Side-chain substitutions in a minibinder against an Enterococcus helix-turn-helix protein

A lone phenylalanine, flanked by valines on a helical surface, marked the binding site on the target, a DNA binding HTH domain-containing protein from Enterococcus. A 93-residue minibinder lay across this site with its second and third helices. Every structure and binding effect described here was predicted by computation, and none was measured.

Target sequence: MSCINATEIGGEIMPVDVERLDEIIEQRNTKQRVAELIGVNRSTFYRKLKGEGKGFSVEEAQKITAVVPLSGEEAVQIFFGSKVAKTLQKKHN

Starting binder sequence: SEEELREAIEEELEEKYEELVEEAKEELEEYPEEERIEAAKKIILEKMHRLFVREAELMEEGGVSSEALREAIHKKLEKLLDALLDEIEDFIQ

The predicted pose of the binder on its target:
Amino acid sequence: MSCINATEIGGEIMPVDVERLDEIIEQRNTKQRVAELIGVNRSTFYRKLKGEGKGFSVEEAQKITAVVPLSGEEAVQIFFGSKVAKTLQKKHN
Amino acid sequence: SEEELREAIEEELEEKYEELVEEAKEELEEYPEEERIEAAKKIILEKMHRLFVREAELMEEGGVSSEALREAIHKKLEKLLDALLDEIEDFIQ
């Protein structure tokens, strides 16, 4: 269920590119520090980075972008890319 | 007031959204019809990026600190991101 979040449908949970997000966090910061800076429970954040649960809200996406940091281009590709691709494919019918 | 700040930020976001939609449509007309779906994926993400960044700028400039205000503005952004995707999808049909 959800909005721009990924991995489920039905409120159209679309995959967040959590593998790429994990890699960039490891390169520029730490998962532990990012969770602390954005104010989310550490175990919840780790679970979302493994692709479990509802993914990330817009608020979480904005905070993650600011603290890792991500470029704006990286952020939209990571958080929104799959929804855009999937939506445009649906119009094929 | 807080309500006035919310309304001002939402108006700025909507104005930016309209600008970005117009830009996307102009850019898409440069592509042959059979390439427009793939071009739209990239163009939509670029415009989403600029709208995503614009929200962060407005919230910083406005000194947004209230959780309720922040949530309302994020909700507006989410609606505009969805509208951007829908509008461009309709355009390339």

That phenylalanine, target Phe80, was surrounded by binder Leu45, Met48, Phe52 and Leu81. Each variant made one substitution in the current lead, the best binder so far, which was initially the starting design.

The L45F variant was predicted to bind far more weakly than the current lead. Binder Leu45, in helix 2, had nestled among target Val76, Phe80, Gly81 and Val84, whereas the phenylalanine version could not be placed reliably. Both side chains are hydrophobic, so the rigid ring probably had the wrong size or shape for this space.

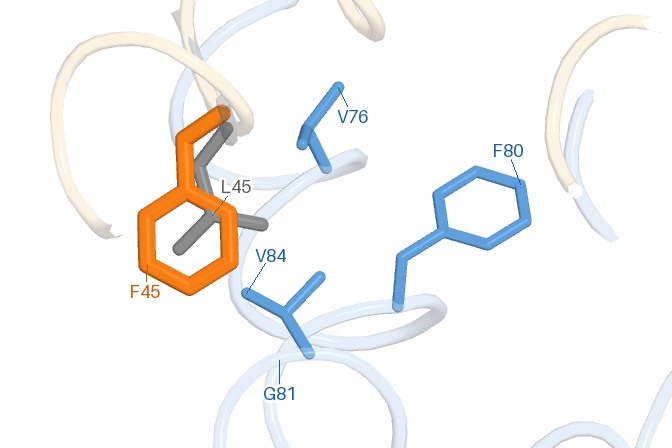
L45F beside target Val76, Phe80, Gly81 and Val84, with the old side chain gray, the new one orange and target residues blue. In every panel, a dashed line is a polar contact in that particular model; the text follows the consensus of the predictions, so the two can differ.

With L85Y, the binder's modelled hold on the target loosened greatly. Binder Leu85, in helix 3, had rested against target Lys83, Val84 and Thr87. Tyrosine left no dependable bound arrangement, perhaps because its ring needed more room than the helices allowed.

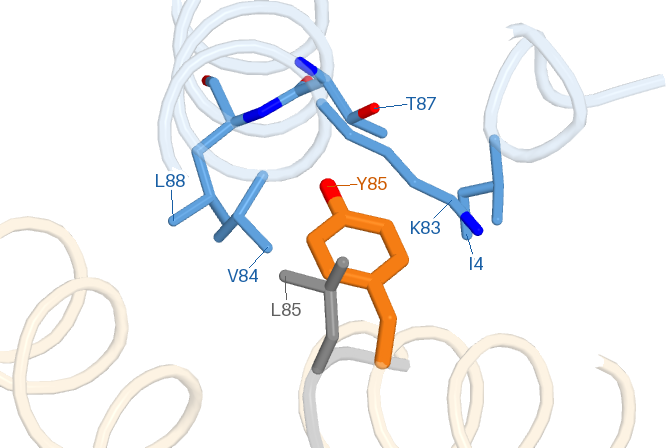
L85Y near target Lys83, Val84, Thr87 and Leu88.

A40Q underperformed the current lead in the predictions. Binder Ala40, in helix 2, had only grazed target Leu88. Glutamine made fuller contact there, but binder Lys41 lost its contact with target Ala85. A local gain can come with a loss nearby, which may explain this result.

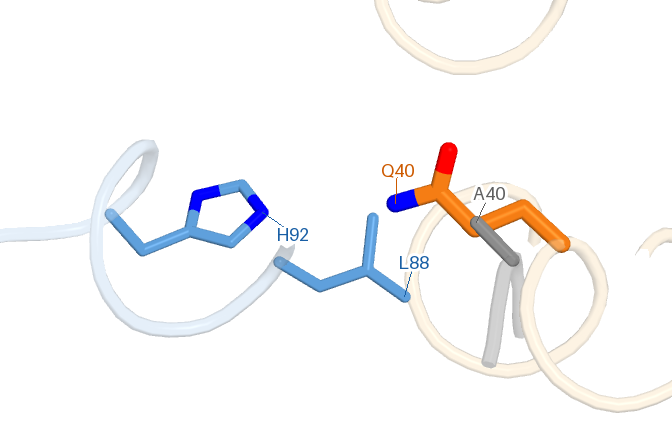
A40Q near target Leu88 and His92.

For L77Y, predicted binding deteriorated sharply relative to the current lead. Binder Leu77, in helix 3, had lightly brushed target Val58 and Gln62, and tyrosine left the binder's placement uncertain. Light contact apparently did not mean there was space for a large ring.

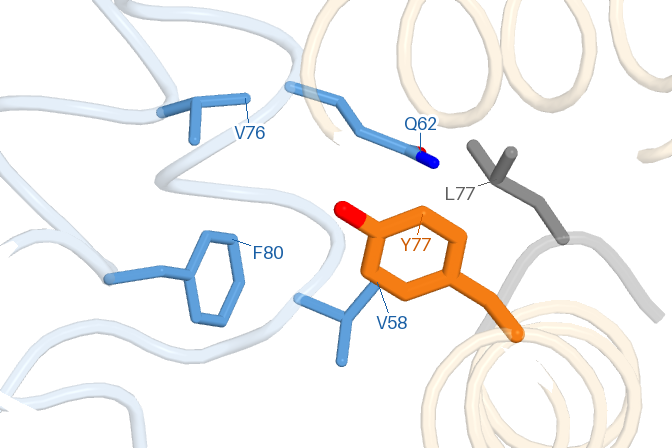
L77Y with target Val58, Gln62, Val76 and Phe80.

With L85E, the computed grip on the target loosened. Leucine's contacts with target Lys83, Val84 and Thr87 gave way to a complex too uncertain to interpret. Glutamate can pair with lysine, but the cost of putting a charge beside valine probably outweighed any such attraction.

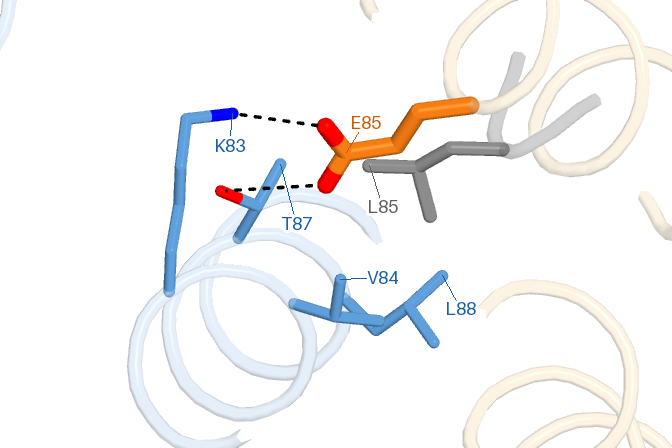
L85E beside target Lys83, Val84, Thr87 and Leu88.

H74I was predicted to outperform the starting design and became the current lead. At this helix 3 position, isoleucine met target Val58 and Glu59 just as histidine had, while binder Phe52 gained contact with target Val76. A branched, nonpolar side chain plausibly suited Val58 better than a polar ring did.

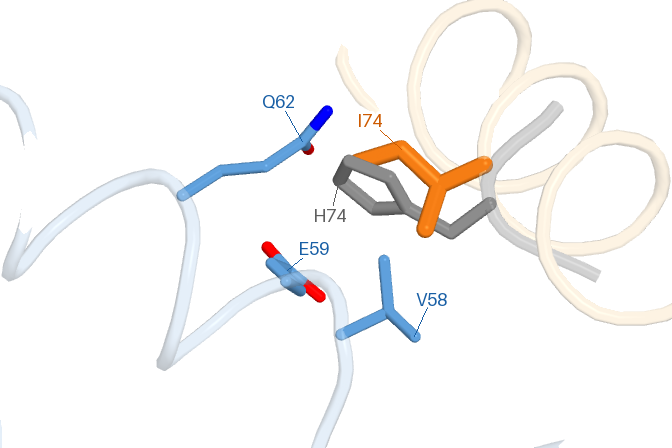
H74I near target Val58, Glu59 and Gln62.

When A56M was added to this new lead, predicted binding deteriorated. Binder Ala56, in helix 2, had made no consistent contact, and methionine only skimmed target Gln62. Binder Phe52 gained target Ala75 but lost Val58, while binder Leu45 and Glu89 lost target Gln77 and Thr87, respectively. The longer side chain may have shifted the interface while contributing little itself.

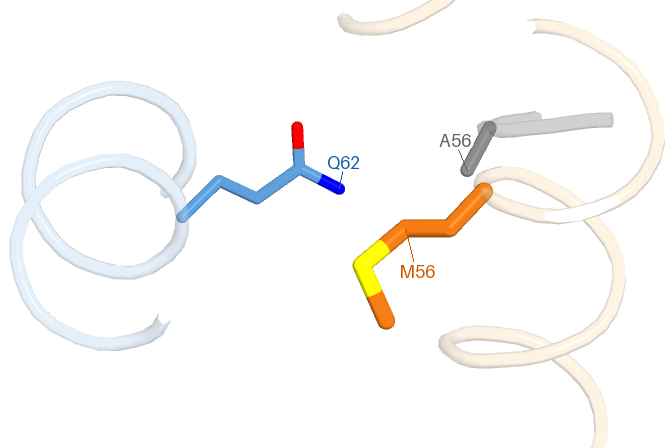
A56M beside target Gln62.

With H49E, the modelled hold tightened, and the substitution joined H74I in the current lead. Binder His49, in helix 2, had lain against target Gly72 and Val76. Glutamate kept both contacts, added target Glu73 and formed a hydrogen bond to its backbone. Carboxylates readily accept bonds from exposed amides near the start of a helix, which may explain why an acid was favored beside another acid. Binder Phe52 also gained contacts with target Ala61 and Thr65 and a backbone hydrogen bond to Gln62, although it lost Val58 and binder Leu45 lost target Gln77.

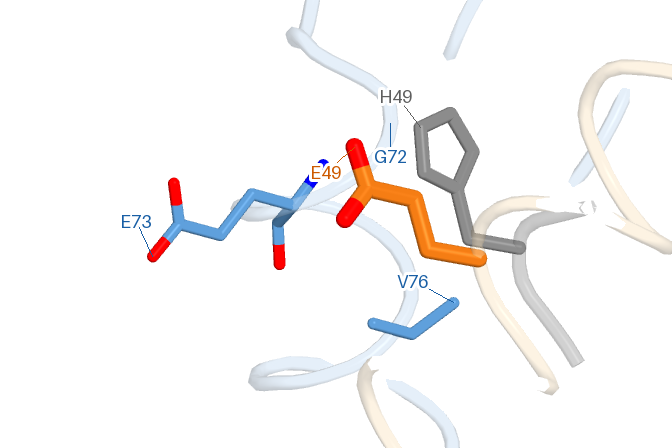
H49E with target Gly72, Glu73 and Val76.

E55K fell short of the current lead in predicted binding. Both glutamate and lysine at this helix 2 position hydrogen bonded to target Gln62. However, binder Phe52 lost its backbone bond to Gln62 and its contacts with target Ala61 and Thr65, regaining only Val58. The penalty may therefore have come from unsettling this neighbor.

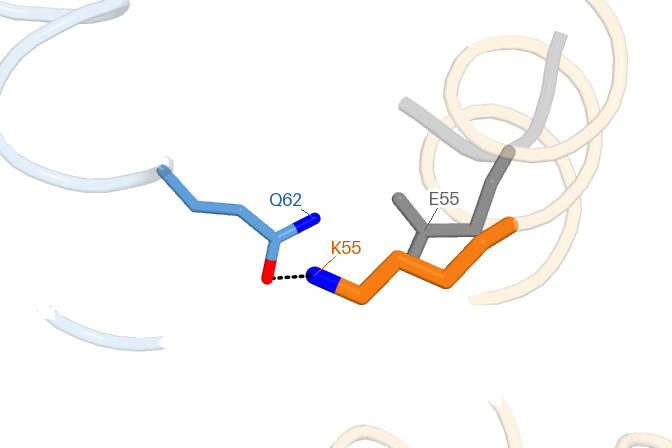
E55K beside target Gln62.

For Q93N, predicted binding stayed about level with the current lead. Gln93, in the binder's terminal loop, had no lasting target contact in this lead, while asparagine leaned on target Lys91. A contact from a potentially mobile chain end seemed worth little, and glutamine was retained.

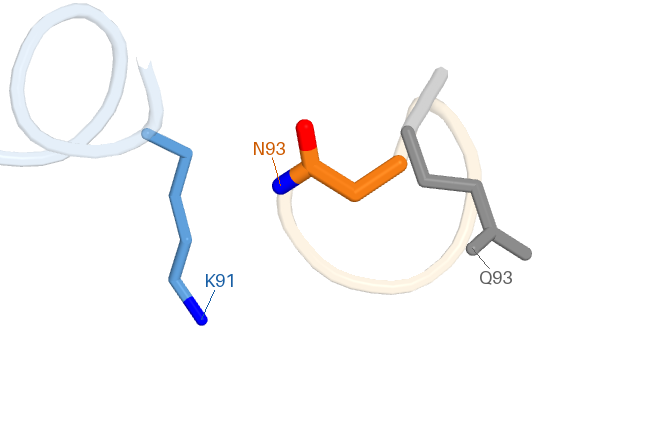
Q93N near target Lys91.

With K41E, the computed hold was essentially unchanged, and the lead stood. Binder Lys41, in helix 2, had touched target Ala85 and Leu88. Glutamate kept only Ala85, and binder Glu89 also lost Leu88. Tolerance of a reversed charge suggested that the lysine's positive charge mattered little.

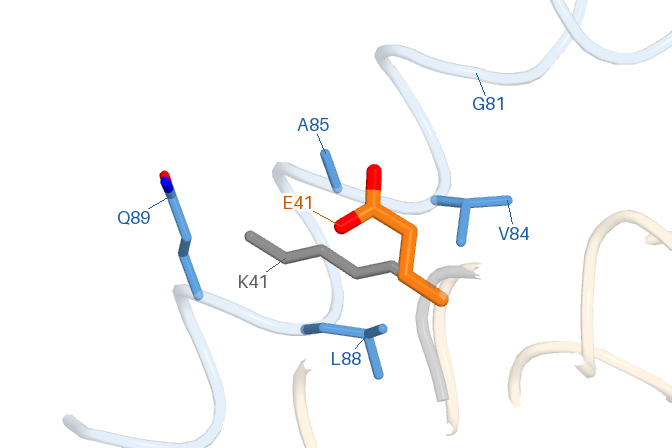
K41E near target Val84, Ala85, Leu88 and Gln89.

L85A underperformed the current lead by a wide predicted margin. Binder Leu85 had fitted against target Val84 and Thr87, but alanine scarcely reached Thr87. A new contact between binder Ala40 and target Leu88 did not compensate. Shortening the side chain probably left a gap in the hydrophobic interface.

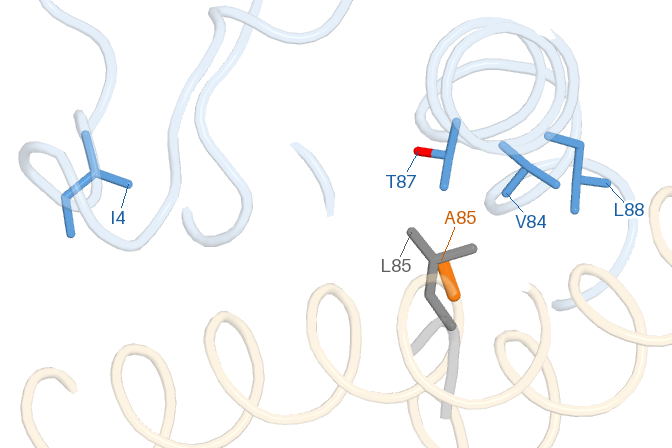
L85A with target Ile4, Val84, Thr87 and Leu88.

For E78D, predicted binding remained much like that of the current lead, which was kept. Binder Glu78, in helix 3, had contacted target Cys3 and Val58, and the shorter aspartate reached only Val58. The contact with the target's N-terminal loop appeared dispensable at this position.

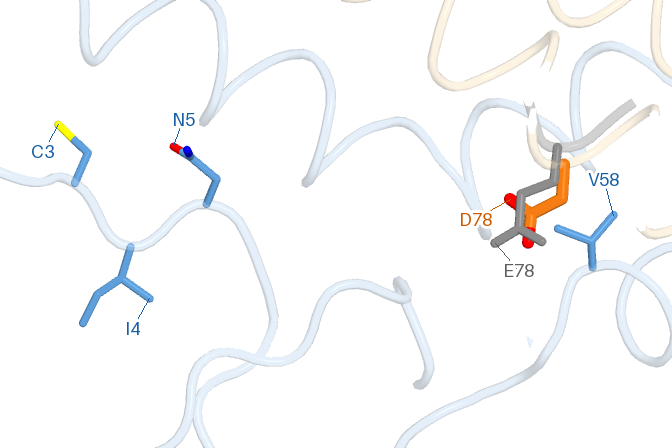
E78D near target Cys3, Ile4, Asn5 and Val58.

With K41M, the modelled grip hardly changed, so lysine stayed. Methionine preserved the contacts with target Ala85 and Leu88, presumably standing in for lysine's hydrocarbon stem. Together with K41E, this pointed to a position that accepted positive, negative or neutral side chains.

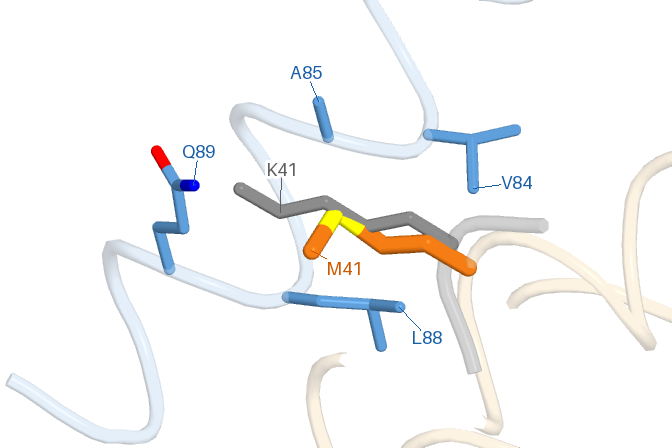
K41M beside target Val84, Ala85, Leu88 and Gln89.

E67N performed like the current lead in the predictions and was not carried forward. Binder Glu67, in helix 3, had sat near the similarly charged target Glu59, whereas asparagine made no persistent contact. Removing the apparent repulsion brought no clear benefit, perhaps because water already screened the charges.

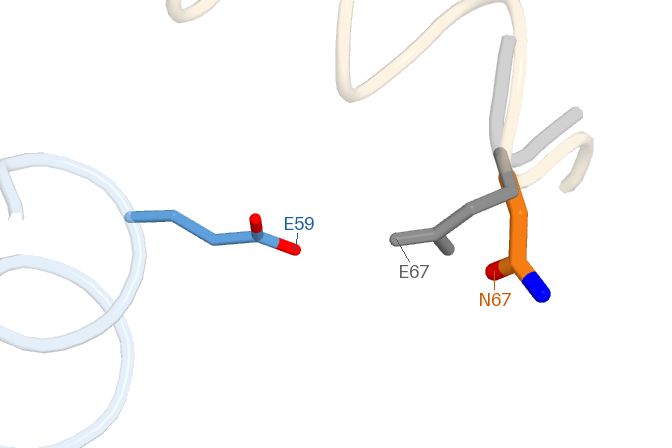
E67N near target Glu59.

For L85W, predicted binding deteriorated severely relative to the current lead. Leucine had contacted target Val84 and Thr87, but tryptophan yielded no trustworthy placement. Two large rings and small alanine had thus all fared far worse, while glutamate, closer to leucine in size, cost less. The position seemed to need a medium-sized side chain, preferably a nonpolar one.

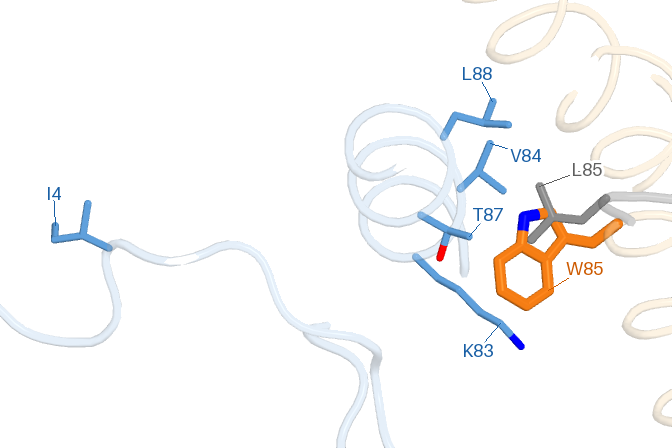
L85W with target Ile4, Lys83, Val84, Thr87 and Leu88.

With I37T, the expected hold was about the same, and isoleucine was retained. Binder Ile37, in helix 2, had touched target His92, while threonine touched Leu88 instead. Trading one peripheral contact for another apparently made little difference.

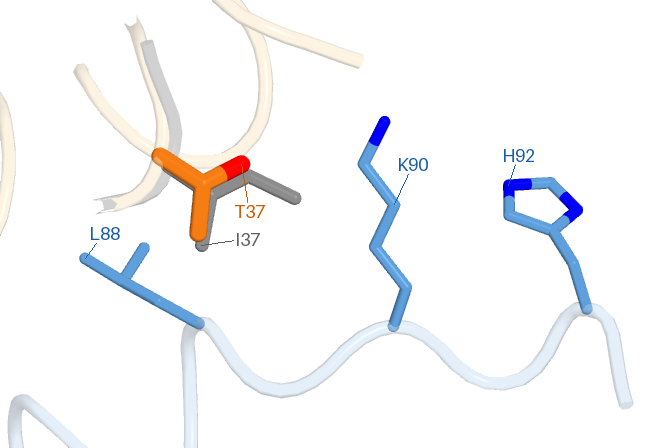
I37T near target Leu88, Lys90 and His92.

The best design overall was H49E+H74I. It was predicted to bind far better than the starting design, and its interface was modelled with confidence.

Final binder sequence: SEEELREAIEEELEEKYEELVEEAKEELEEYPEEERIEAAKKIILEKMERLFVREAELMEEGGVSSEALREAIIKKLEKLLDALLDEIEDFIQ

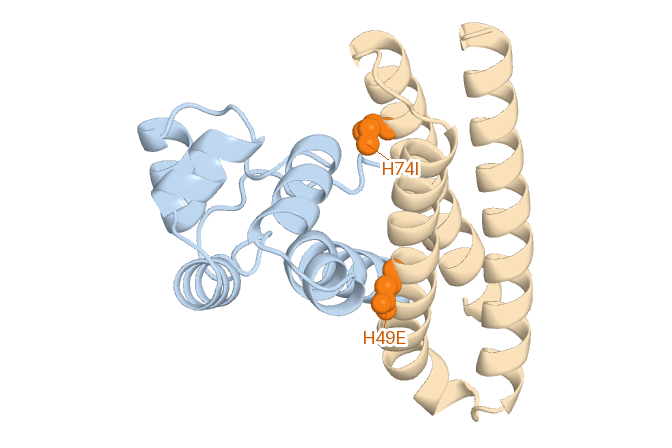
The whole final complex, with the target pale blue, the binder pale orange and the H49E+H74I side chains as orange spheres.

The predictions favored a binder that covered target Phe80 and Val84 with closely fitted hydrophobic side chains, supplied by binder Ile44, Leu45, Met48, Phe52, Leu81 and Leu85. Only positions 45 and 85 of this group were varied, and both preferred leucine, so the importance of the others was inferred from their contacts. Around this core, the models favored nonpolar isoleucine at binder position 74 against target Val58, glutamate at 49 to bond with the backbone of target Glu73, and glutamate over lysine at 55 beside target Gln62.

The predictions argued against aromatic rings at binder positions 45, 77 and 85, a tiny or acidic side chain at 85, and the longer replacements tried for binder Ala40 and Ala56. Binder positions 37, 41, 67, 78 and 93 tolerated the substitutions made there, but offered no clear gain in predicted binding.